Student: The site has a tryptophan in a loop, flanked by acidic residues. It belongs to a DUF4176 domain-containing protein from Bacillus, and the binder is a nanobody.

Target: MGQNLELELLPIGSVIMFKDWEHPLMVYGRKQMDSETKRTWDYVCCYFPHGNISSEYNFFLNHEDISSVLHLGFINEAELEFQKLFKKEVEEKR

Starting nanobody: QVQLVESGGGLVQAGGSLRLSCAASGSTFSVSNLGWYRQAPGKQRELVAAITSGGRINYADSVKGRFTISRDNAKNTVYLQMNSLKPGDTAVYYCNLRVLKRRDIVDYWGQGTQVTVSS

Backbone model:
């Protein structure tokens, strides 16, 4: 029936906890450069359920910063194909 | 930038009540953790009451059962209802707003309001 799928990054719409902060965040961007630091991060998040309030509340973070996943975002064939780009990026950095 | 303005302090006799209010500017009140701290002369600032964005509340042991913290997100205001006041509650009371911004937890503080409880 289903396959055991391995995701390189969380899907868009995933709701997560950041370190020990008590208010959940939602993933709405992946592999995005923060213009202030010029660094590429795994995720851009906003507060859940509030959404993108302002640029001060765009949270650039990496997968290791996530303390728990409260909800996994929607996954379809298009998402699985997109995940291949993330896998290719990881391989090219080696 | 968040600005916090406390009001409601004053002089009250022991056993009396006061209600402190703290109005916050900005659009992020609802995602913020709010608190009341106090500082008596010669002492360190101490937590009195805190309420998280999700509504979880914590009180200092010395005020449990006498003080009630609440928040009104529509008015960007946090309150401290202080009942059965004692001379030992005399202090400057500070409003605190704590919020995650980008990658850092940031604290904002009000100017403070004086509460004086006479015996």
């Amino acid at each position: 029936m289903g396959q055991n799928l391995e995701l390189e990054l969380l899907p868009i719409g995933s709701v997560i906890m950041f370190k020990d902060w008590e208010h959940p965040l939602m993933v709405y961007g992946r592999k995005q450069m923060d213009s202030e630091t010029k660094r590429t991060w795994d995720y851009v998040c906003c507060y859940f359920p509030h959404g993108n309030i302002s640029s001060e509340y765009n949270f650039f973070l990496n997968h290791e910063d996530i303390s728990s996943v409260l909800h996994l975002g929607f996954i379809n064939e298009a998402e699985l194909e997109f995940q291949k780009l993330f896998k290719k990026e990881v391989e090219e950095k080696r | 930038q968040v600005q916090l303005v406390e009001s409601g302090g004053g002089l009250v006799q022991a056993g009396g009540s006061l209600r402190l209010s703290c109005a916050a500017s900005g659009s992020t009140f609802s995602v913020s953790n709010l608190g009341w701290y106090r500082q008596a002369p010669g002492k360190q600032r101490e937590l009195v009451a805190a309420i998280t964005s999700g509504g979880r509340i914590n009180y200092a042991d010395s005020v449990k059962g006498r003080f009630t913290i609440s928040r009104d997100n529509a008015k960007n205001t946090v309150y401290l209802q202080m009942n059965s006041l004692k001379p030992g509650d005399t202090a400057v009371y500070y409003c605190n707003l704590r919020v995650l911004k980008r990658r850092d937890i940031v604290d904002y503080w009000g100017q403070g309001t004086q509460v004086t409880v006479s015996s």

Tutor: That is the target's Trp21, numbering each chain sequentially rather than by an antibody scheme. The structures and outcomes here are a model's predictions, plausible but unconfirmed by measurement. The nanobody's CDR3 lies against Trp21, while CDR1 reaches the target's His50 and Tyr57, and CDR2 its Glu22 and His23.

Student: What happens with Thr28 to Ile in CDR1, plus Arg98 to Glu and Ile105 to Tyr in CDR3?

Tutor: Predicted affinity is essentially unchanged. Ile28 still rests on target Tyr57 but cannot hydrogen bond to it as threonine does. Glu98 largely leaves target Trp21, while Tyr105 stays against that ring and adds a hydrogen bond to target Asp20. Gains and losses may cancel, and the starting design stays.

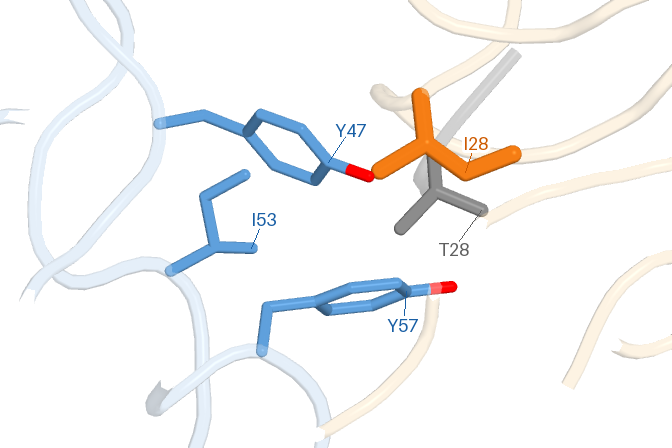
Thr28 to Ile beside target Tyr47, Ile53 and Tyr57, with the old side chain gray, the new one orange and the target blue. Each close-up shows one of several predicted models, with close polar atoms joined by dashes; the text goes by what most predictions agree on, which may be fewer bonds.

Student: And Ser27 to Tyr in CDR1, with Arg102 to Asn in CDR3?

Tutor: Again, predicted affinity holds about level. Serine only grazes target Ile53, whereas tyrosine covers the target's Ile53, Ser54 and Tyr57. Asn102 gives up arginine's salt bridges to target Asp34 and Glu36, perhaps offsetting that gain. Neither change is kept.

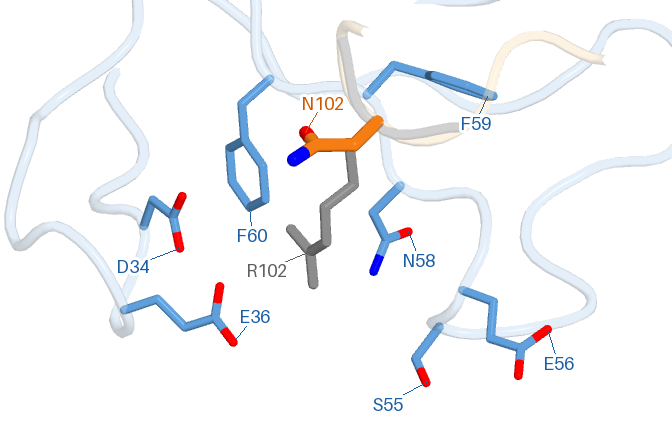
Arg102 to Asn near target Asp34, Glu36 and Glu56.

Student: What about Thr28 to Tyr and Arg102 to Ile, with Thr52 to Arg in CDR2?

Tutor: That mutant is expected to be a much weaker binder. Its placement is uncertain, so I can only reason from the old contacts. Isoleucine cannot pair with the target's Asp34 and Glu36, and a long arginine may not fit where Thr52 meets target Glu22.

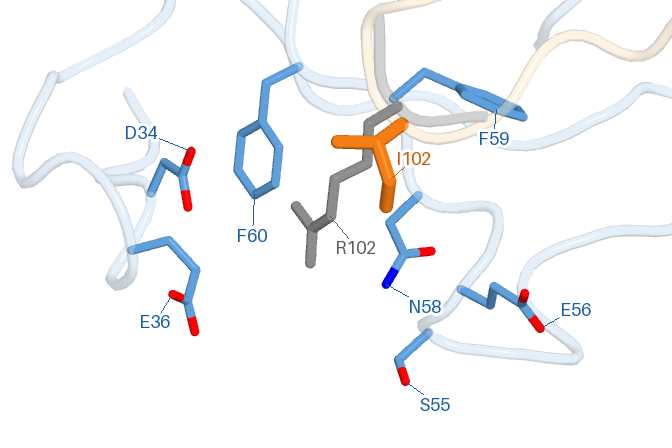
Arg102 to Ile near target Asp34, Glu36 and Phe60.

Student: Suppose we combine Asn33 to Asp in CDR1, Arg102 to Tyr and Ile105 to Ser.

Tutor: Predicted affinity decreases, and no reliable arrangement emerges. The mutant removes Arg102's charge, shrinks a side chain lying on target Trp21 and adds an acid near an already acidic site. Any of these could contribute.

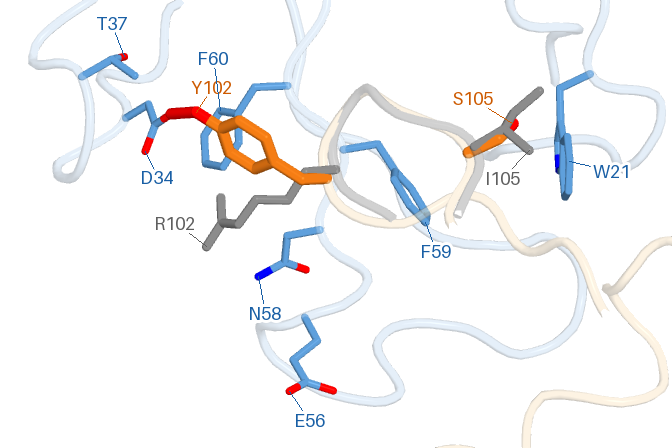
Arg102 to Tyr and Ile105 to Ser, with target Trp21, Asp34 and Phe60.

Student: How about Ser27 to Lys, Arg102 to Lys and Ile105 to Asp?

Tutor: It is a poorer predicted binder, also with doubtful geometry. Lysine keeps the charge at 102 but lacks arginine's broad hydrogen-bonding head. Asp105 replaces a hydrophobic contact on target Trp21 and might be repelled by neighboring Asp20.

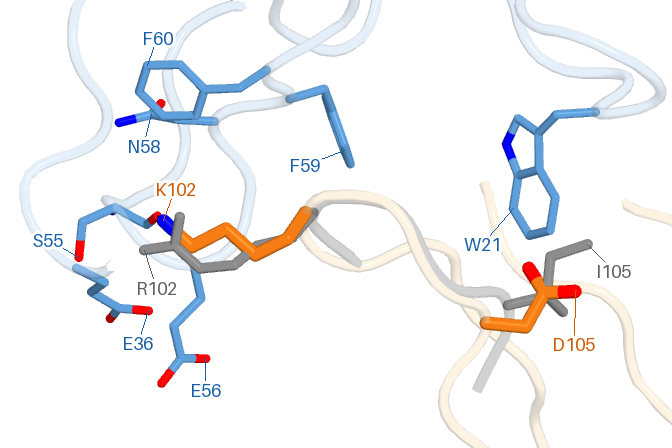
Arg102 to Lys and Ile105 to Asp, with target Trp21, Glu36 and Glu56.

Student: What of Gly54 to Pro in CDR2, with Val99 to Ile and Asp104 to Ser in CDR3?

Tutor: This one is expected to be a stronger binder, and becomes the best design so far. Proline meets target Glu22, where glycine makes no lasting contact, and may stiffen the loop. Ile99 settles against target Tyr57, which valine only brushes. Neither residue at 104 holds onto the target, though shedding a negative charge could help. All three carry forward, their shares unknown.

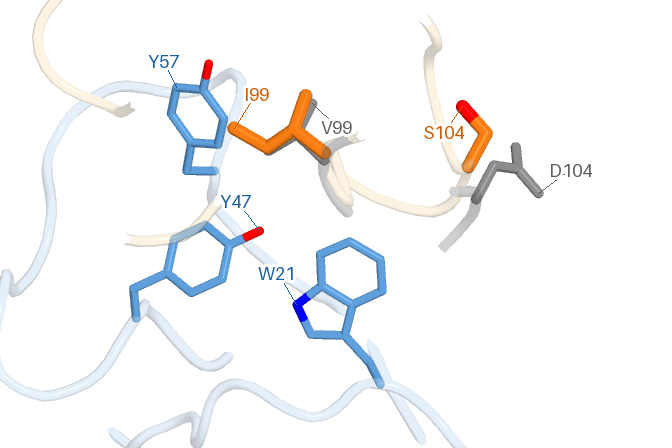
Val99 to Ile and Asp104 to Ser, with target Trp21, Tyr47 and Tyr57.

Student: On that design, what do Ser27 to Thr, Val31 to Gly and Arg56 to Gln do?

Tutor: Predicted affinity decreases sharply, with no trustworthy model of the complex. Val31 in CDR1 nestles among the target's His23, Tyr47 and His50, so glycine would presumably leave a hole. In CDR2, neutral glutamine cannot reproduce Arg56's salt bridge to target Glu22.

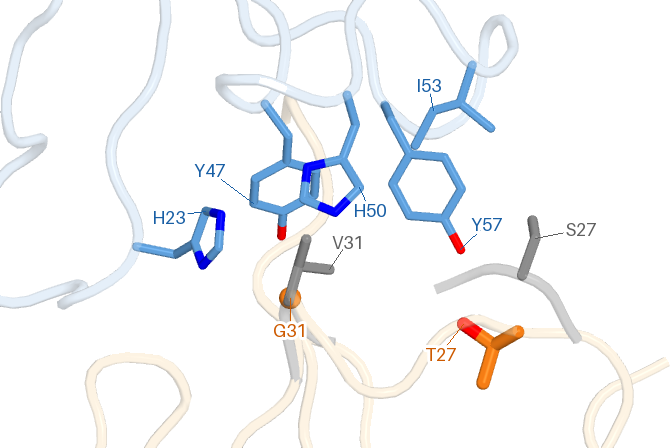
Val31 to Gly and Ser27 to Thr, laid onto the earlier design's pose, with target His23, Tyr47, His50 and Ile53.

Student: And Ser53 to Pro in CDR2, with Arg102 to Asn and Ile105 to Arg?

Tutor: That is a far poorer predicted binder, and where it sits is unclear. Proline lacks the hydroxyl of Ser53, which hydrogen bonds to target His23, and could distort the loop. Arg102's salt bridges and Ile105's hydrophobic contact are also removed, so the cause is ambiguous.

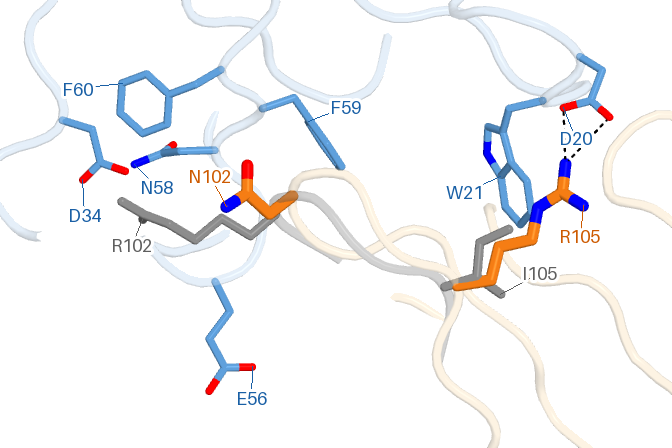
Arg102 to Asn and Ile105 to Arg, with target Asp20, Trp21 and Asp34.

Student: What about Ser27 to Arg, Ser53 to His and Ile105 to Leu?

Tutor: Predicted affinity decreases steeply. Yet His53 still hydrogen bonds to target His23, Leu105 keeps the contact with target Trp21, and Arg27 merely skims target His50. Binder Thr52 loses target Glu22, and binder Arg98 loses Trp21. The bulkier histidine may displace its neighbors, but the contacts hardly explain so large a drop.

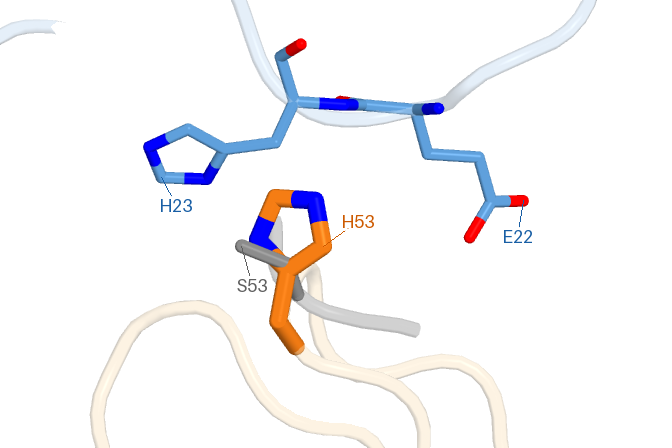
Ser53 to His beside target Glu22 and His23.

Student: Within CDR1, how do Thr28 to Tyr, Ser30 to Thr and Val31 to Ile fare?

Tutor: The mutant is expected to be a weaker binder. Tyr28 lies on target Tyr57, as threonine does. Thr30 loses serine's hydrogen bond to target His50, and Ile31 keeps target His23 and Tyr47 but slips off His50. There may be little room for extra bulk here.

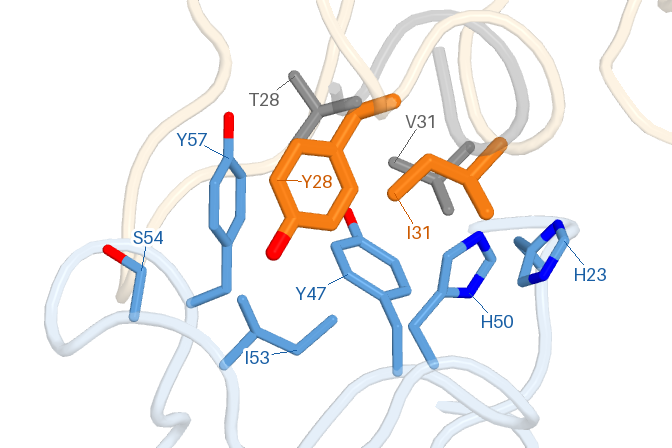
Val31 to Ile and Thr28 to Tyr, with target His23, Tyr47, His50 and Tyr57.

Student: And Arg56 to His, Arg102 to Tyr and Arg103 to Leu?

Tutor: A much weaker binder is expected, though the model cannot settle on a position for it. Arg103 lies on target Trp41, a role leucine might fill. The other two arginines supply salt bridges to the target's Glu22, Asp34 and Glu36, and losing those together is a plausible cause.

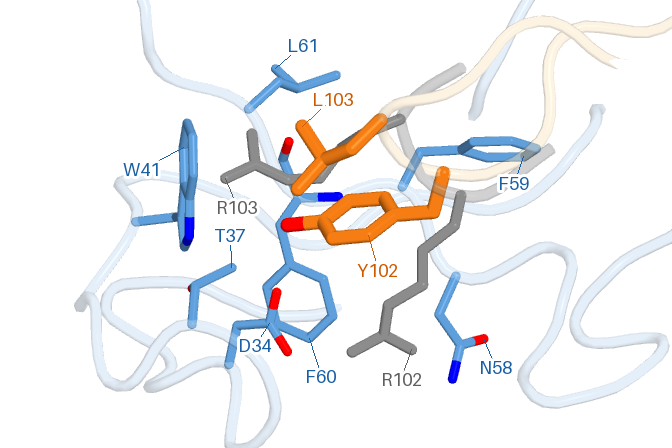
Arg102 to Tyr and Arg103 to Leu, laid onto the earlier design's pose, with target Asp34, Trp41 and Phe60.

Student: What follows from Ser30 to Asp, with Leu100 to Tyr in CDR3?

Tutor: Predicted affinity decreases. Asp30 preserves the hydrogen bond to target His50. Leucine fits among the target's Phe18, Trp21 and Phe59, whereas tyrosine here keeps only Trp21 and the backbone hydrogen bond to target Tyr47. Binder Arg98 and Ile105 also come off Trp21, suggesting that CDR3 sits less well.

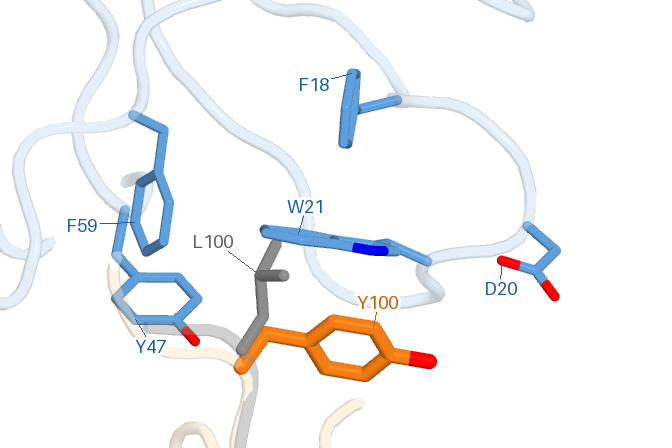
Leu100 to Tyr among target Phe18, Trp21, Tyr47 and Phe59.

Student: And Leu100 to Tyr with Lys101 to Val?

Tutor: This is a far poorer predicted binder, with no dependable structure. Besides replacing the leucine, it removes Lys101, which forms a salt bridge with target Glu56 and leans on target Tyr57. Short, uncharged valine cannot supply that bridge, which may add to the cost.

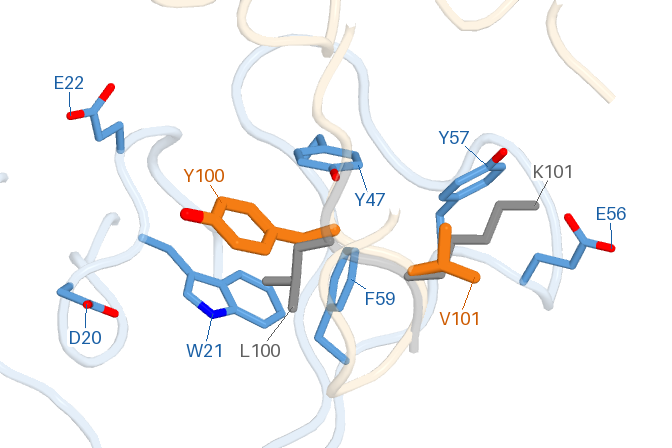
Leu100 to Tyr and Lys101 to Val, with target Trp21, Glu56, Tyr57 and Phe59.

Student: What do Ser27 to Trp, Thr28 to Ile and Ser32 to Ala do in CDR1?

Tutor: Predicted affinity increases, making this the best design so far, with all three changes kept. Tryptophan spreads over the target's Tyr47, His50, Ile53 and Tyr57, a largely aromatic patch that serine scarcely reaches. Ile28 maintains the contact with Tyr57, and position 32 has no stable contact before or after. The large ring is the likeliest contributor, though no mutant isolates it.

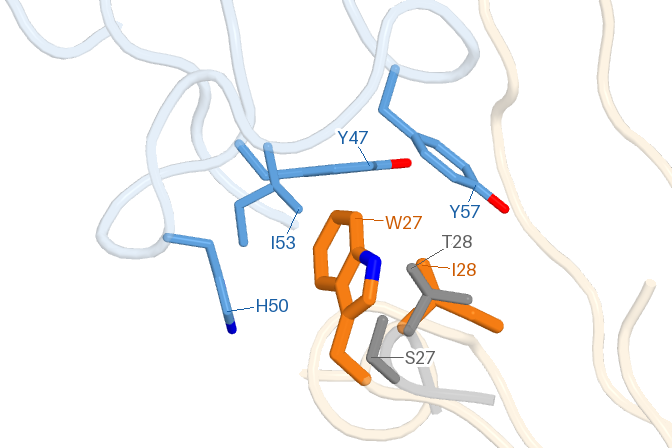
Ser27 to Trp and Thr28 to Ile, with target Tyr47, His50, Ile53 and Tyr57.

Student: From there, what about Ile28 to Val, Leu100 to Tyr and Arg102 to Glu?

Tutor: It is expected to be a weaker binder. Val28 stays on target Tyr57, and this time Tyr100 retains all of leucine's partners. The clearer loss is at 102, where glutamate forfeits the salt bridges to target Asp34 and Glu36 and sits near target Glu56, which probably repels it.

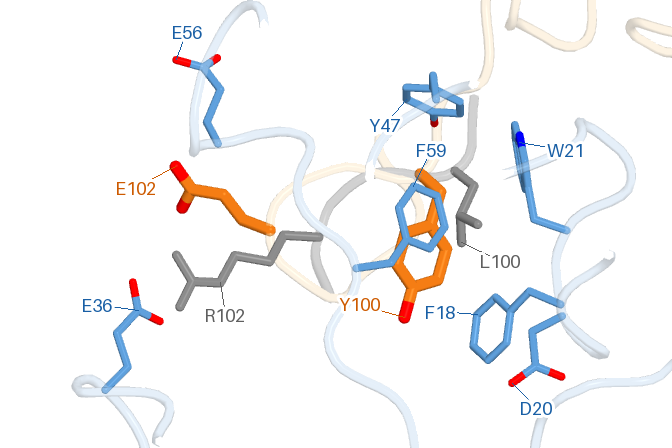
Arg102 to Glu and Leu100 to Tyr, with target Trp21, Glu36, Glu56 and Phe59.

Student: And Arg102 to Lys with Arg103 to Ser?

Tutor: That makes a poorer predicted binder. In the best design so far, both arginines pair with target Asp34 and Glu36. Lys102 keeps only a backbone hydrogen bond to target Glu56, and Ser103 finds no steady partner. Positive charge alone apparently does not secure those bridges.

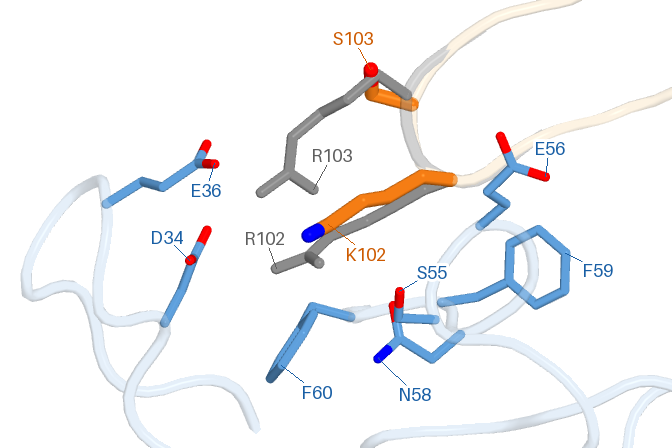
Arg102 to Lys and Arg103 to Ser, with target Asp34, Glu36 and Glu56.

Student: What about Arg103 to Val with Ile105 to Arg?

Tutor: Predicted affinity increases, and both changes are kept. Val103 trades salt bridges for hydrophobic contact with target Trp41 and Phe60, while binder Arg102 still engages Asp34 and Glu36. Arg105 leaves target Trp21 for a salt bridge with target Asp20, and binder Arg98 returns to Trp21. The pair seems to match each side chain to its surroundings.

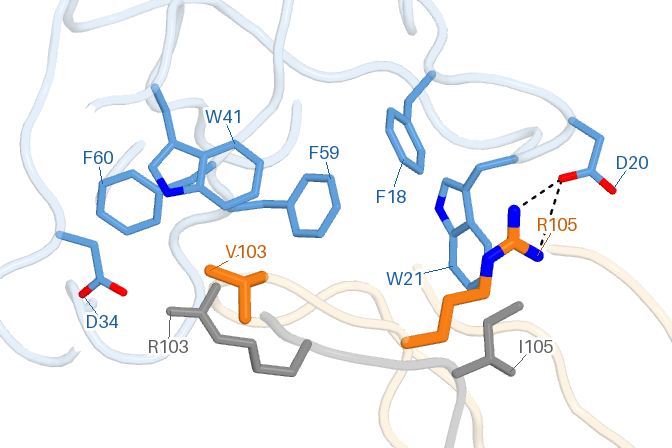
Arg103 to Val and Ile105 to Arg, with target Asp20, Trp21, Trp41 and Phe60.

Student: Which design is best overall?

Tutor: That last mutant. It is expected to be a much stronger binder than the starting nanobody, and its interface is modelled with confidence.

Final nanobody: QVQLVESGGGLVQAGGSLRLSCAASGWIFSVANLGWYRQAPGKQRELVAAITSPGRINYADSVKGRFTISRDNAKNTVYLQMNSLKPGDTAVYYCNLRILKRVSRVDYWGQGTQVTVSS

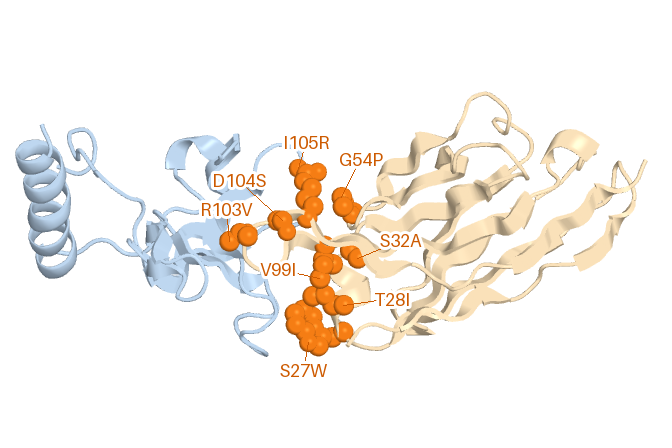
The final complex, with the target pale blue, the binder pale orange and side chains that differ from the start as orange spheres.

Student: So what does this target want from a binder?

Tutor: The predictions favor hydrophobic side chains on its aromatic patches and positive ones at its acids, although the changes come in groups, so individual roles are inferred. Leu100 suits the target's Phe18, Trp21 and Phe59; Trp27, Ile28 and Ile99 gather around its Tyr57; and Val103 covers its Trp41 and Phe60. For salt bridges, they favor Arg56 at target Glu22, Lys101 at target Glu56, Arg102 at target Asp34 and Glu36, and Arg105 at target Asp20. Near the target's His23 and His50, they favor compact Ser30, Val31 and Ser53, with Pro54 against target Glu22. They argue against tyrosine at binder position 100, resizing Val31 or Ser53, and giving up Arg102's salt bridges without a gain elsewhere.